Side-chain changes in an antibody Fv against a bacterial toxin

The target is a bacterial toxin: MKQIRFNQDKNKKLKLTRGISFDEIAEIIKKVKTTTIEHPNKERYPKQRILLAKIRNHIYAVPFVEEVEYIFLKTIYPSEKYTKKLLKVK

The starting Fv, numbered sequentially along each chain: VH: EVQLVQSGGGLVQPGRSLRLSCTASGFTFSNNRVSWVRQAPGKGLEWVGFIRDKADSYTTEYAASVKGRFTISRDDSKSIAYLQMNSLKTEDTAVYYCTRPYRLPFYWGQGTLVTVSS VL: DVVMTQSPLSLPVTPGEPASISCRSSQSLRFDDYINMLDWYLQKPGQSPQLLIYLASYRYSGVPDRFSGSGSGTDFTLKISRVEAEDVGVYYCMQVDDNGILTFGPGTKVDIK

Structure prediction before any mutation:
């Protein structure tokens, strides 16, 4: 498994303001298979793909860049589309 | 069922003190930050302050309008947050809400009216 | 300190018609290319505030599809595609800063005319 990297200051801010963190995502990636999808805007983000991770009955989208030795997580946001599609949450 | 149930409040004279309580149930209280938000009659929402959890050493922050007069505390063993209001002014008259708006799902208490009047 | 403004402050609406509420902040609320740190609340008469939109554009659980949020940086919009009677109340935009401090807009009162 490649090393997982992310911006530490951003991680702290997400945890403090939104109660979600890259640490949680990293633990999920280590323990379970995660779905990866192509970025819907490849023209603007040609190097990014998106991880889909389930946390507390929501699907979170995690844009990332993959390098030779590591993956770099860019951000975390909830995906209404994939929460409805994959979890059938009203 | 998750609930934030508030108690305390009432009519007090200016210069007096009052303590509000916010009791949590249905979620792990001890790892959650709690905010207090107030709403004067016919007015908008105003943040009052918050208290962090144990992992952040229970640190607090306050709005300038209440700093030095209000103190937020918590008792994790009882799942209660407190708002101690000292040196109350007529301008502090409001419905006070406790809330957890920092991670999904967001929860708000039912509100408690505090009236500061002669 | 972040100052939040809303326009209009009062919005009389006809059921079945669209409605639009603007929110502006004195500082950028942009966190990154994907996230703006702005939430929308509805306070119905006699009730506590309820979350409608999270992170500028994400609909909260149970919120009808007629509600949508958009915008970035300092300018944000909440739209109701077809207003219903149950949508009456005061709409607040709200931001959470890097320390967890909340700032609310002044509110937009939506009422049936």
């Amino acid at each position: 498994m490649k090393q997982i990297r992310f911006n530490q200051d951003k991680n702290k801010k997400l945890k403090l303001t939104r109660g979600i963190s890259f640490d949680e995502i990293a633990e999920i990636i280590k323990k379970v298979k995660t779905t990866t999808i192509e970025h819907p805007n490849k023209e603007r983000y040609p190097k990014q793909r998106i991880l889909l991770a389930k946390i507390r009955n929501h699907i979170y989208a995690v844009p990332f860049v993959e390098e030779v030795e590591y993956i770099f997580l860019k951000t975390i946001y909830p995906s209404e589309k994939y929460t409805k599609k994959l979890l059938k949450v009203k | 069922e998750v609930q934030l149930v508030q108690s305390g409040g009432g009519l007090v004279q200016p210069g007096r003190s009052l303590r509000l309580s916010c009791t949590a149930s249905g979620f792990t209280f001890s790892n959650n930050r709690v905010s207090w938000v107030r709403q004067a009659p016919g007015k908008g929402l105003e943040w009052v302050g918050f208290i962090r959890d144990k992992a952040d050493s229970y640190t607090t922050e306050y709005a300038a309008s209440v700093k030095g007069r209000f103190t937020i505390s918590r008792d994790d063993s009882k799942s209660i947050a407190y708002l101690q209001m000292n040196s109350l002014k007529t301008e502090d008259t409001a419905v006070y809400y406790c809330t957890r708006p920092y991670r999904l799902p967001f929860y708000w208490g039912q509100g408690t009216l505090v009236t500061v009047s002669s | 300190d972040v100052v939040m403004t809303q326009s209009p402050l009062s919005l009389p609406v006809t059921p079945g018609e669209p409605a639009s509420i603007s929110c502006r902040s004195s500082q950028s609320l942009r966190f990154d290319d994907y996230i703006n740190m702005l939430d929308w609340y509805l306070q119905k008469p006699g009730q506590s505030p309820q979350l409608l939109i999270y992170l500028a554009s994400y609909r909260y659980s149970g919120v009808p599809d007629r509600f949508s949020g958009s915008g970035s940086g300092t300018d944000f919009t909440l739209k109701i595609s077809r207003v219903e009677a149950e949508d009456v109340g005061v709409y607040y935009c709200m931001q959470v800063d890097d320390n967890g401090i909340l700032t609310f807009g002044p509110g937009t009162k939506v009422d049936i005319k």

All structures and outcomes here were computed, and none was checked by experiment.

1. The first variant combined light D39Q and light Y58M. Asp39 had formed a salt bridge with target Arg18, and Tyr58 had rested against target Pro78. The pair was predicted to destabilize the complex severely, so the starting design remained the current lead. No reliable pose emerged. Losing the charge opposite Arg18 was a plausible cause, although the lost aromatic ring could also have mattered.

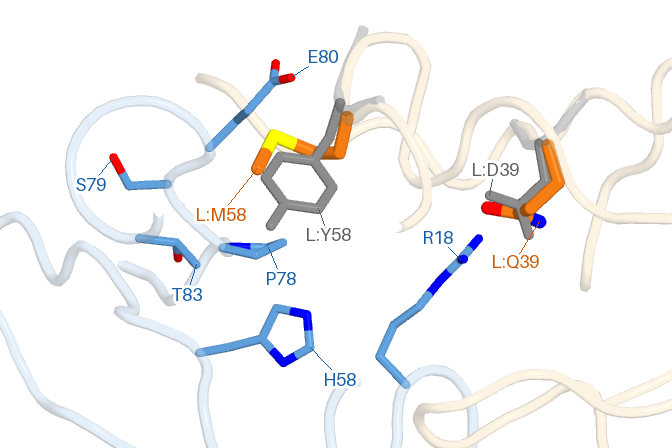
Light D39Q and Y58M laid onto the earlier pose near target Arg18 and Pro78, with old side chains gray, new ones orange and target residues blue. The close-ups each come from a single predicted structure, whose polar contacts are dashed; only those that persist from model to model count as bonds in the text.

2. Heavy Y102E changed a CDR-H3 residue whose backbone had hydrogen-bonded to that of target Gly19. Predicted affinity stayed about the same, and the change was not kept. Glu102 lay against target Arg18 instead, perhaps trading one modest contact for another.

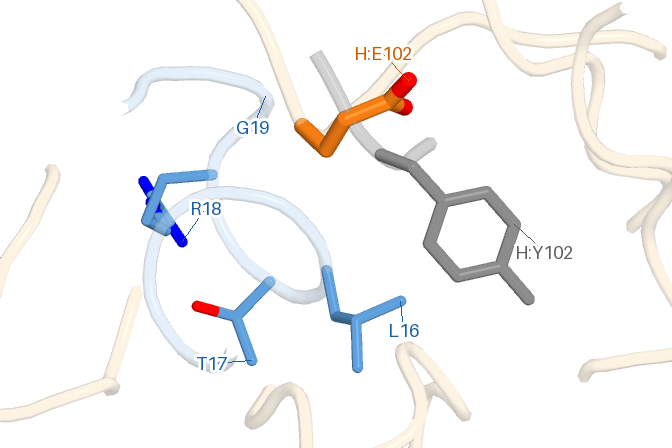
Heavy Y102E beside target Arg18 and Gly19.

3. Heavy R33K came with light D97Q. Arg33, in CDR-H1, had leaned on target Leu16 and hydrogen-bonded to its backbone, while Asp97, in CDR-L3, had only grazed target Thr17. Together they were expected to enhance affinity, and this variant became the current lead. Lys33 just brushed target Lys15 and Leu16, and Gln97 remained at the edge of Thr17. These sparse contacts did not explain the gain, and neither change could be credited alone.

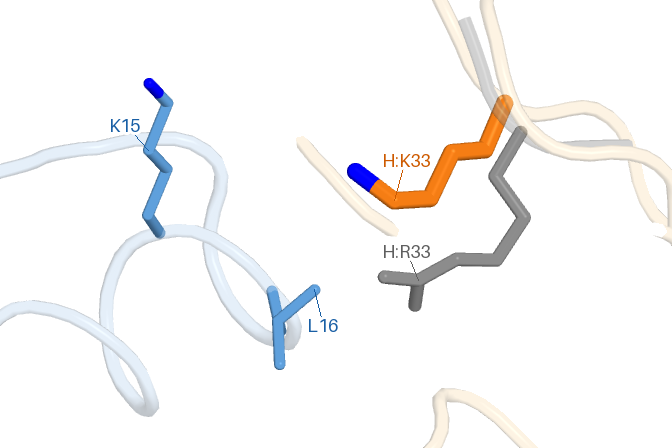
Heavy R33K near target Lys15 and Leu16.

4. Next came heavy R103H and L104F in CDR-H3. Arg103 had touched target Gly19 and Arg56, placing two positive charges close together, and Leu104 had contacted target His58 and Pro78. This combination was predicted to stabilize the complex and was carried forward. His103 kept the Gly19 contact, and Phe104 reached target Glu80 as well as His58 and Pro78. Heavy Phe106 met target Arg18, and light Tyr54 hydrogen-bonded to the Glu80 backbone, though light Arg59 lost its salt bridge to Glu80. Less charge repulsion and a broader hydrophobic side chain may both have contributed.

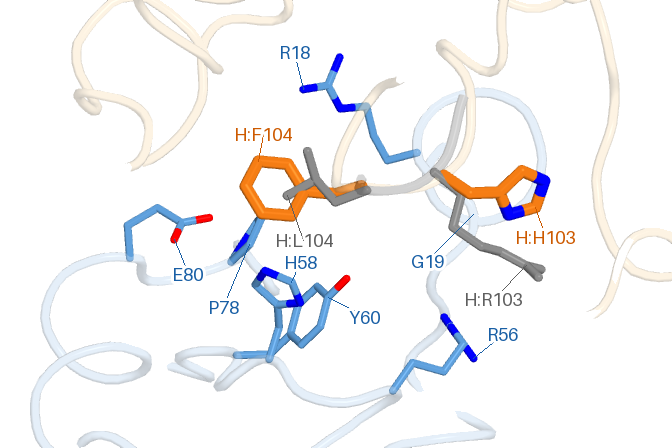
Heavy R103H and L104F among target Gly19, Arg56, His58, Pro78 and Glu80.

5. Heavy Y102E was tried again on the new lead, where Tyr102 still made its backbone hydrogen bond to target Gly19. This time it was expected to hurt, and it was dropped. Glu102 only skimmed target Thr17, Arg18 and Gly19, and heavy Phe106 came off Arg18. Unlike in variant 2, no firm contact replaced the bond, which suggested that the cost depended on the neighboring loop residues.

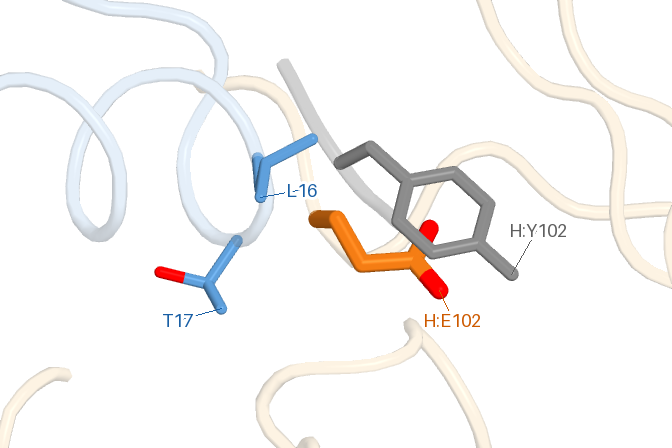
Heavy Y102E near target Leu16 and Thr17.

6. Light D32Q altered a CDR-L1 aspartate that had formed a salt bridge with target Lys10 and a hydrogen bond with target Thr75, lying against both. A large drop in affinity was predicted, and the lead stood. The variant could not be placed on the target with confidence. Glutamine can hydrogen-bond, but it is longer and neutral, so this site probably needed the charge, the short reach or both.

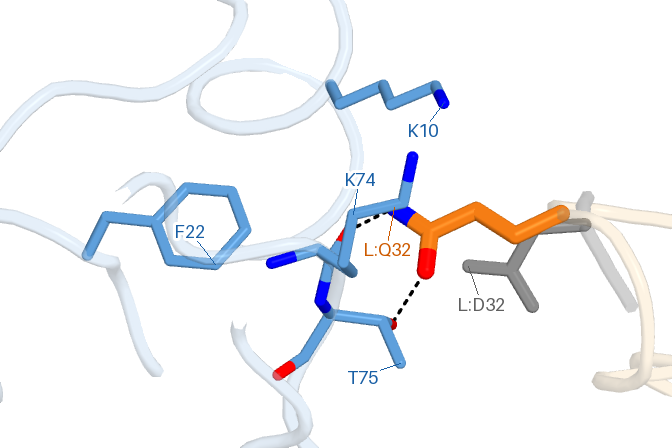
Light D32Q beside target Lys10 and Thr75.

7. Heavy R52K was paired with heavy Y102E. Arg52, in CDR-H2, had no consistent target contact, while Tyr102 had its backbone bond to target Gly19. The variant was predicted to destabilize the complex and was set aside. Lys52 barely reached target Leu16, and Glu102 settled on target Thr17 without the Gly19 bond. Y102E was the likelier cause, since it had been unfavorable alone on this same lead.

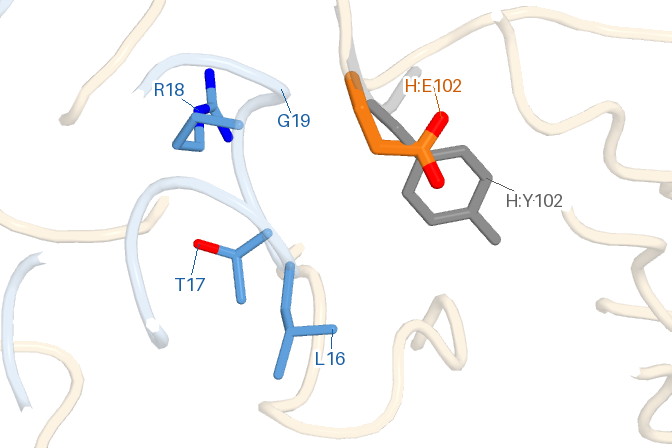
Heavy Y102E along target Leu16, Thr17, Arg18 and Gly19.

8. Heavy R52K was then combined with light Q97N. Arg52 had made no lasting contact, and Gln97 had only brushed target Thr17. The pair was expected neither to help nor to hurt, leaving the lead unchanged. Lys52 grazed target Leu16, Asn97 grazed Thr17, and heavy Lys33 moved onto Leu16. Both changed positions seemed too peripheral for conservative swaps to matter.

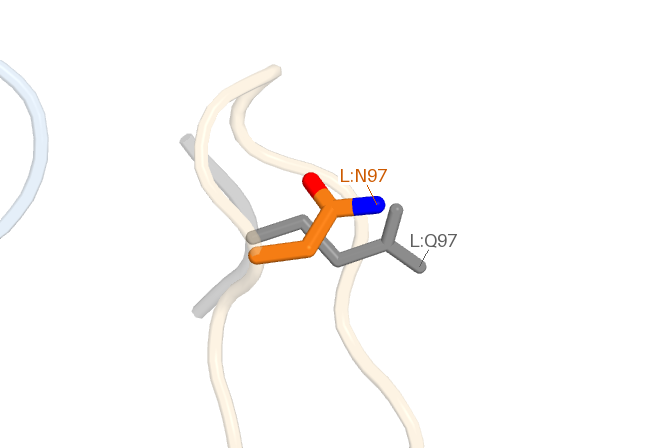
Light Q97N, with no target residue close enough to be drawn.

9. Another variant joined heavy R52K, at that same noncontacting position, to light M37Q in CDR-L1, where methionine had lain against target Arg18. Predicted stability was essentially unchanged, and neither change was kept. Gln37 hydrogen-bonded to target Thr17 and Arg18, and heavy Lys52 and Lys33 both met target Leu16. However, heavy Phe106 left Arg18 and light Tyr60 left target Glu80. The gains and losses may have canceled, especially as polar groups must shed water to form new bonds.

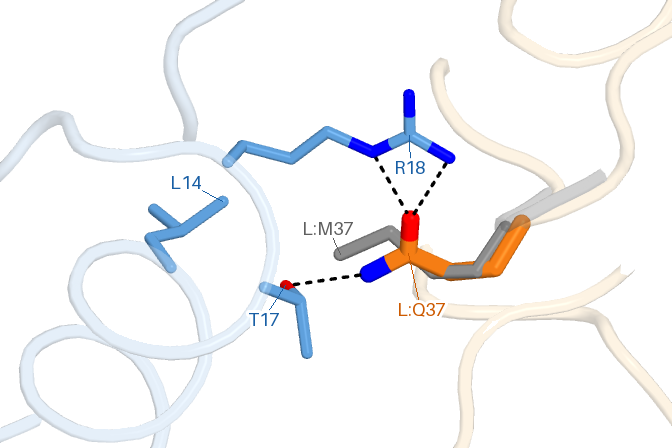
Light M37Q beside target Leu14, Thr17 and Arg18.

10. Light Y34I and light Y60A each replaced a tyrosine. Tyr34, in CDR-L1, had hydrogen-bonded to target His39 and Gln48 and nestled against Pro63, Thr75 and Tyr77. Light Tyr60, in CDR-L2, had touched target Glu80. The changes were expected to reduce affinity and were discarded. Ile34 contacted target Tyr45, Pro63 and Thr75 but lost Tyr77 and both hydrogen bonds, although light Asp33 gained a backbone bond to Tyr45. Ala60 hardly reached Glu80, and light Ser61 lost touch with it. Smaller side chains probably covered these surfaces less well, but the two effects could not be separated.

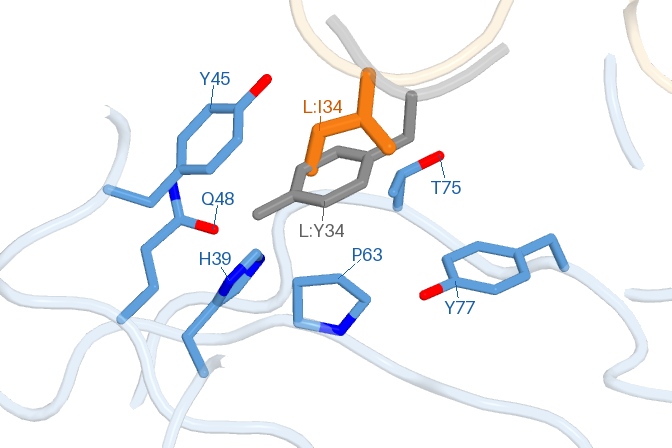
Light Y34I among target His39, Gln48, Pro63, Thr75 and Tyr77.

11. Heavy H103L and F106L put leucines where His103 had touched target Gly19 and Phe106 had touched target Arg18. This was predicted to destabilize the complex, so the lead was retained. Leu103 barely met Arg18, Leu106 had no steady partner, and heavy Tyr102 lost its Gly19 bond. Heavy Lys33 did gain a bond to the backbone of target Leu16, apparently too little to offset the looser CDR-H3.

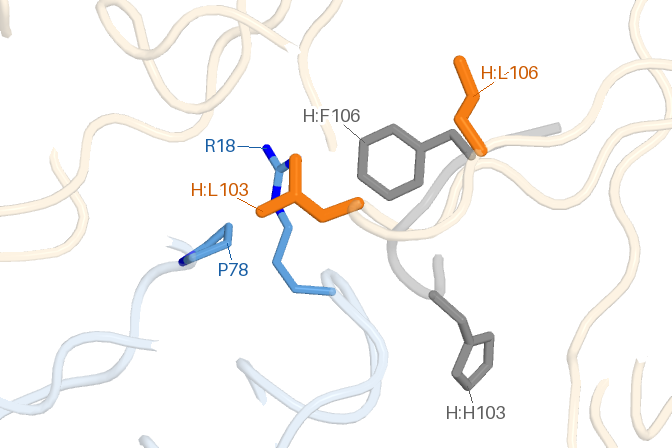
Heavy H103L and F106L near target Arg18 and Pro78, with the old binder laid onto the new pose.

12. Heavy P105V replaced a CDR-H3 proline that had sat against target His58. The change was expected to enhance affinity, giving a new current lead. Val105 itself only grazed target Arg18, but its neighbors rearranged. Heavy Tyr102 gave up its Gly19 bond, and heavy Phe104 left His58 for a broad hydrophobic patch. Heavy His103 and Phe104 now made backbone hydrogen bonds to the target's Arg18–Gly19 stretch, while heavy Asn32 and Lys33 bonded to the backbone of target Lys15 and Leu16. Proline restricts backbone angles, so removing it probably let the loop adopt a better-fitting shape.

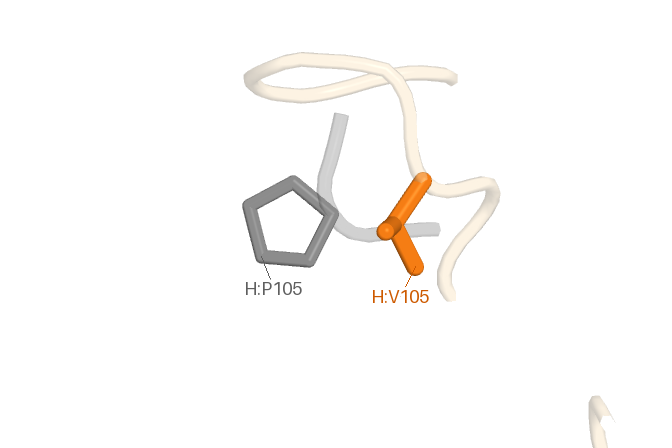
Heavy P105V, with the old binder laid onto the new pose and no target residue close enough to be drawn.

13. Light D39Y put an aromatic ring in place of the aspartate paired with target Arg18. It was predicted to destabilize the complex greatly and was rejected. Tyr39 scarcely touched target Thr17, and Arg18 instead met light Phe31, Asp32 and Ile35, forming a salt bridge with Asp32. Heavy Pro101 lost Thr17 and Arg18, and heavy His103 lost its backbone bond to Arg18. Taken with variant 1, this suggested that Asp39 held Arg18 where CDR-H3 could engage it.

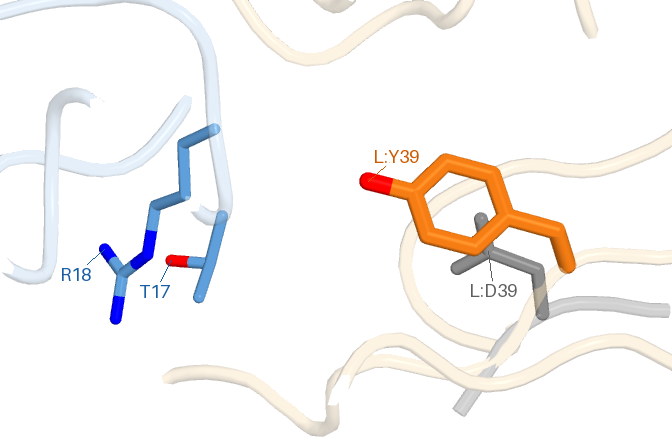
Light D39Y near target Thr17 and Arg18.

14. Heavy H103G was made with light V96N. Besides its backbone bonds to target Arg18 and Gly19, His103 now hydrogen-bonded to target Glu24 and Arg56 and fitted against Ile20 and Ile55. Val96, in CDR-L3, had touched target Thr17. Affinity was expected to fall, and both changes were dropped. Gly103 made only backbone bonds, to Gly19 and target Tyr60, while Asn96 kept Thr17 and added a hydrogen bond to Arg18. The missing histidine side chain was the more likely cause, though it was not tested alone.

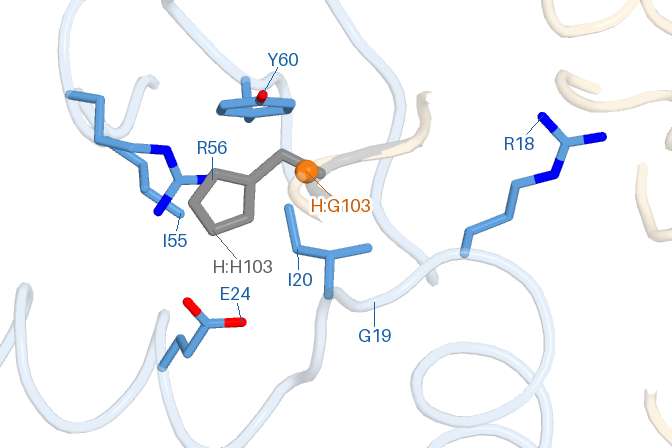
Heavy H103G among target Gly19, Ile20, Glu24, Ile55, Arg56 and Tyr60.

15. Heavy F104L was combined with heavy F106S. Phe104 had been lodged among target Arg18, Ile20, Tyr60, Ile76, Tyr77 and Pro78, with its backbone bonded to Arg18, whereas Phe106 only brushed target Thr17 and Arg18. The pair was expected to hurt badly and was not kept. Leu104 touched just target His58 and Tyr60, and Ser106 made no steady contact. Heavy Tyr102 and His103 shifted onto Arg18, while heavy Asn32, Lys33 and Pro101 lost contacts along target Lys15–Thr17. Leucine may have been too small for the patch, although Phe106 could also have been supporting the loop.

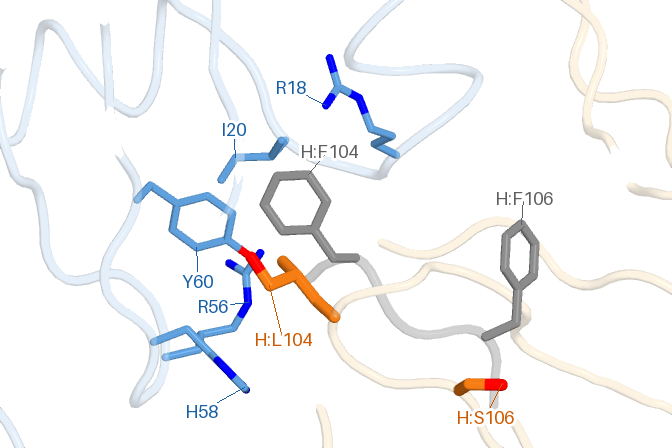
Heavy F104L and F106S near target Arg18, Ile20, His58 and Tyr60, with the old binder laid onto the new pose.

16. Light Y34W enlarged the ring that had hydrogen-bonded to target His39 and Gln48 and lain against Pro63, Thr75 and Tyr77. Little change in affinity was predicted, so tyrosine stayed. Trp34 lost both bonds but kept the other three contacts and added target Tyr45, while light Tyr58 reached target Glu80. The extra aromatic surface may have made up for the bonds, as isoleucine's apparently had not in variant 10.

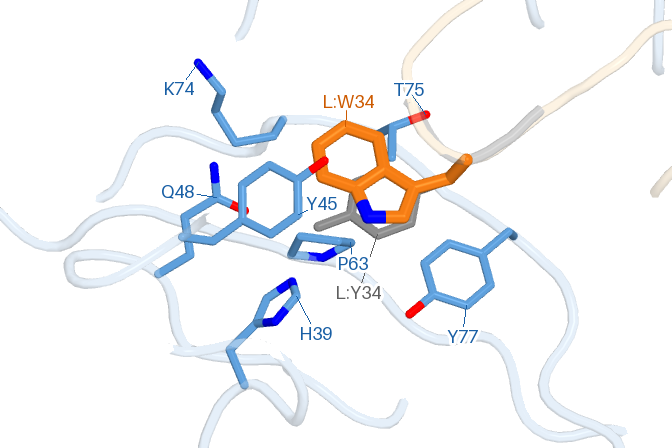
Light Y34W among target His39, Tyr45, Gln48, Pro63, Thr75 and Tyr77.

17. Light Y54F removed the hydroxyl from a framework tyrosine resting on target Pro78. The complex was predicted to be about as stable as before, and the lead did not change. Phe54 made the same contact, so the ring seemed to suffice.

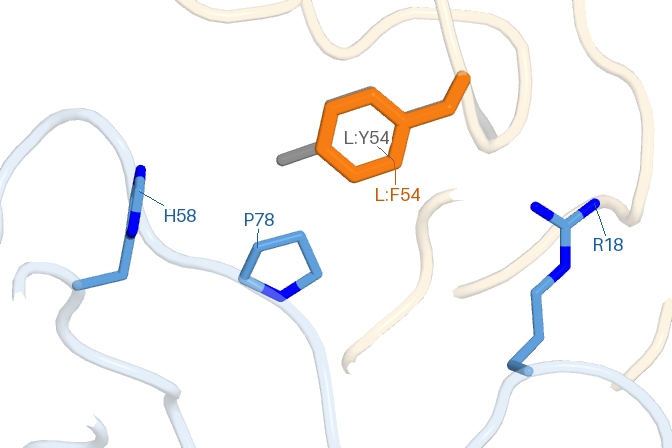
Light Y54F near target Arg18, His58 and Pro78.

The best design overall was variant 12, carrying heavy R33K, R103H, L104F and P105V plus light D97Q. It had a confidently modelled interface and was predicted to bind far better than the starting Fv.

Its sequence: VH: EVQLVQSGGGLVQPGRSLRLSCTASGFTFSNNKVSWVRQAPGKGLEWVGFIRDKADSYTTEYAASVKGRFTISRDDSKSIAYLQMNSLKTEDTAVYYCTRPYHFVFYWGQGTLVTVSS VL: DVVMTQSPLSLPVTPGEPASISCRSSQSLRFDDYINMLDWYLQKPGQSPQLLIYLASYRYSGVPDRFSGSGSGTDFTLKISRVEAEDVGVYYCMQVQDNGILTFGPGTKVDIK

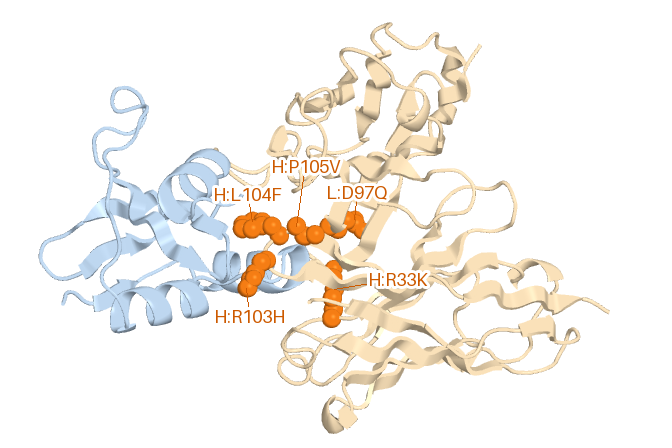
The final complex, with the target pale blue, the binder pale orange and side chains that differ from the start as orange spheres.

The predictions favored a binder built around target Arg18, with light Asp39 supplying a salt bridge and CDR-H3 pairing with the nearby backbone. In that loop they favored histidine at heavy 103 near target Glu24 and Arg56, phenylalanine at heavy 104 on the patch formed by target Ile20, Tyr60 and Ile76–Pro78, and valine over proline at heavy 105. On the light chain they favored aspartate at 32 against target Lys10 and Thr75, and a large aromatic at 34. Light Asp98 against target Lys13 was also part of the interface but was never varied. Conservative swaps at heavy 52, light 54 and light 97 made little difference. The predictions argued against neutralizing light Asp32 or Asp39, stripping the rings from heavy 103, 104 and 106, or placing glutamate at heavy 102.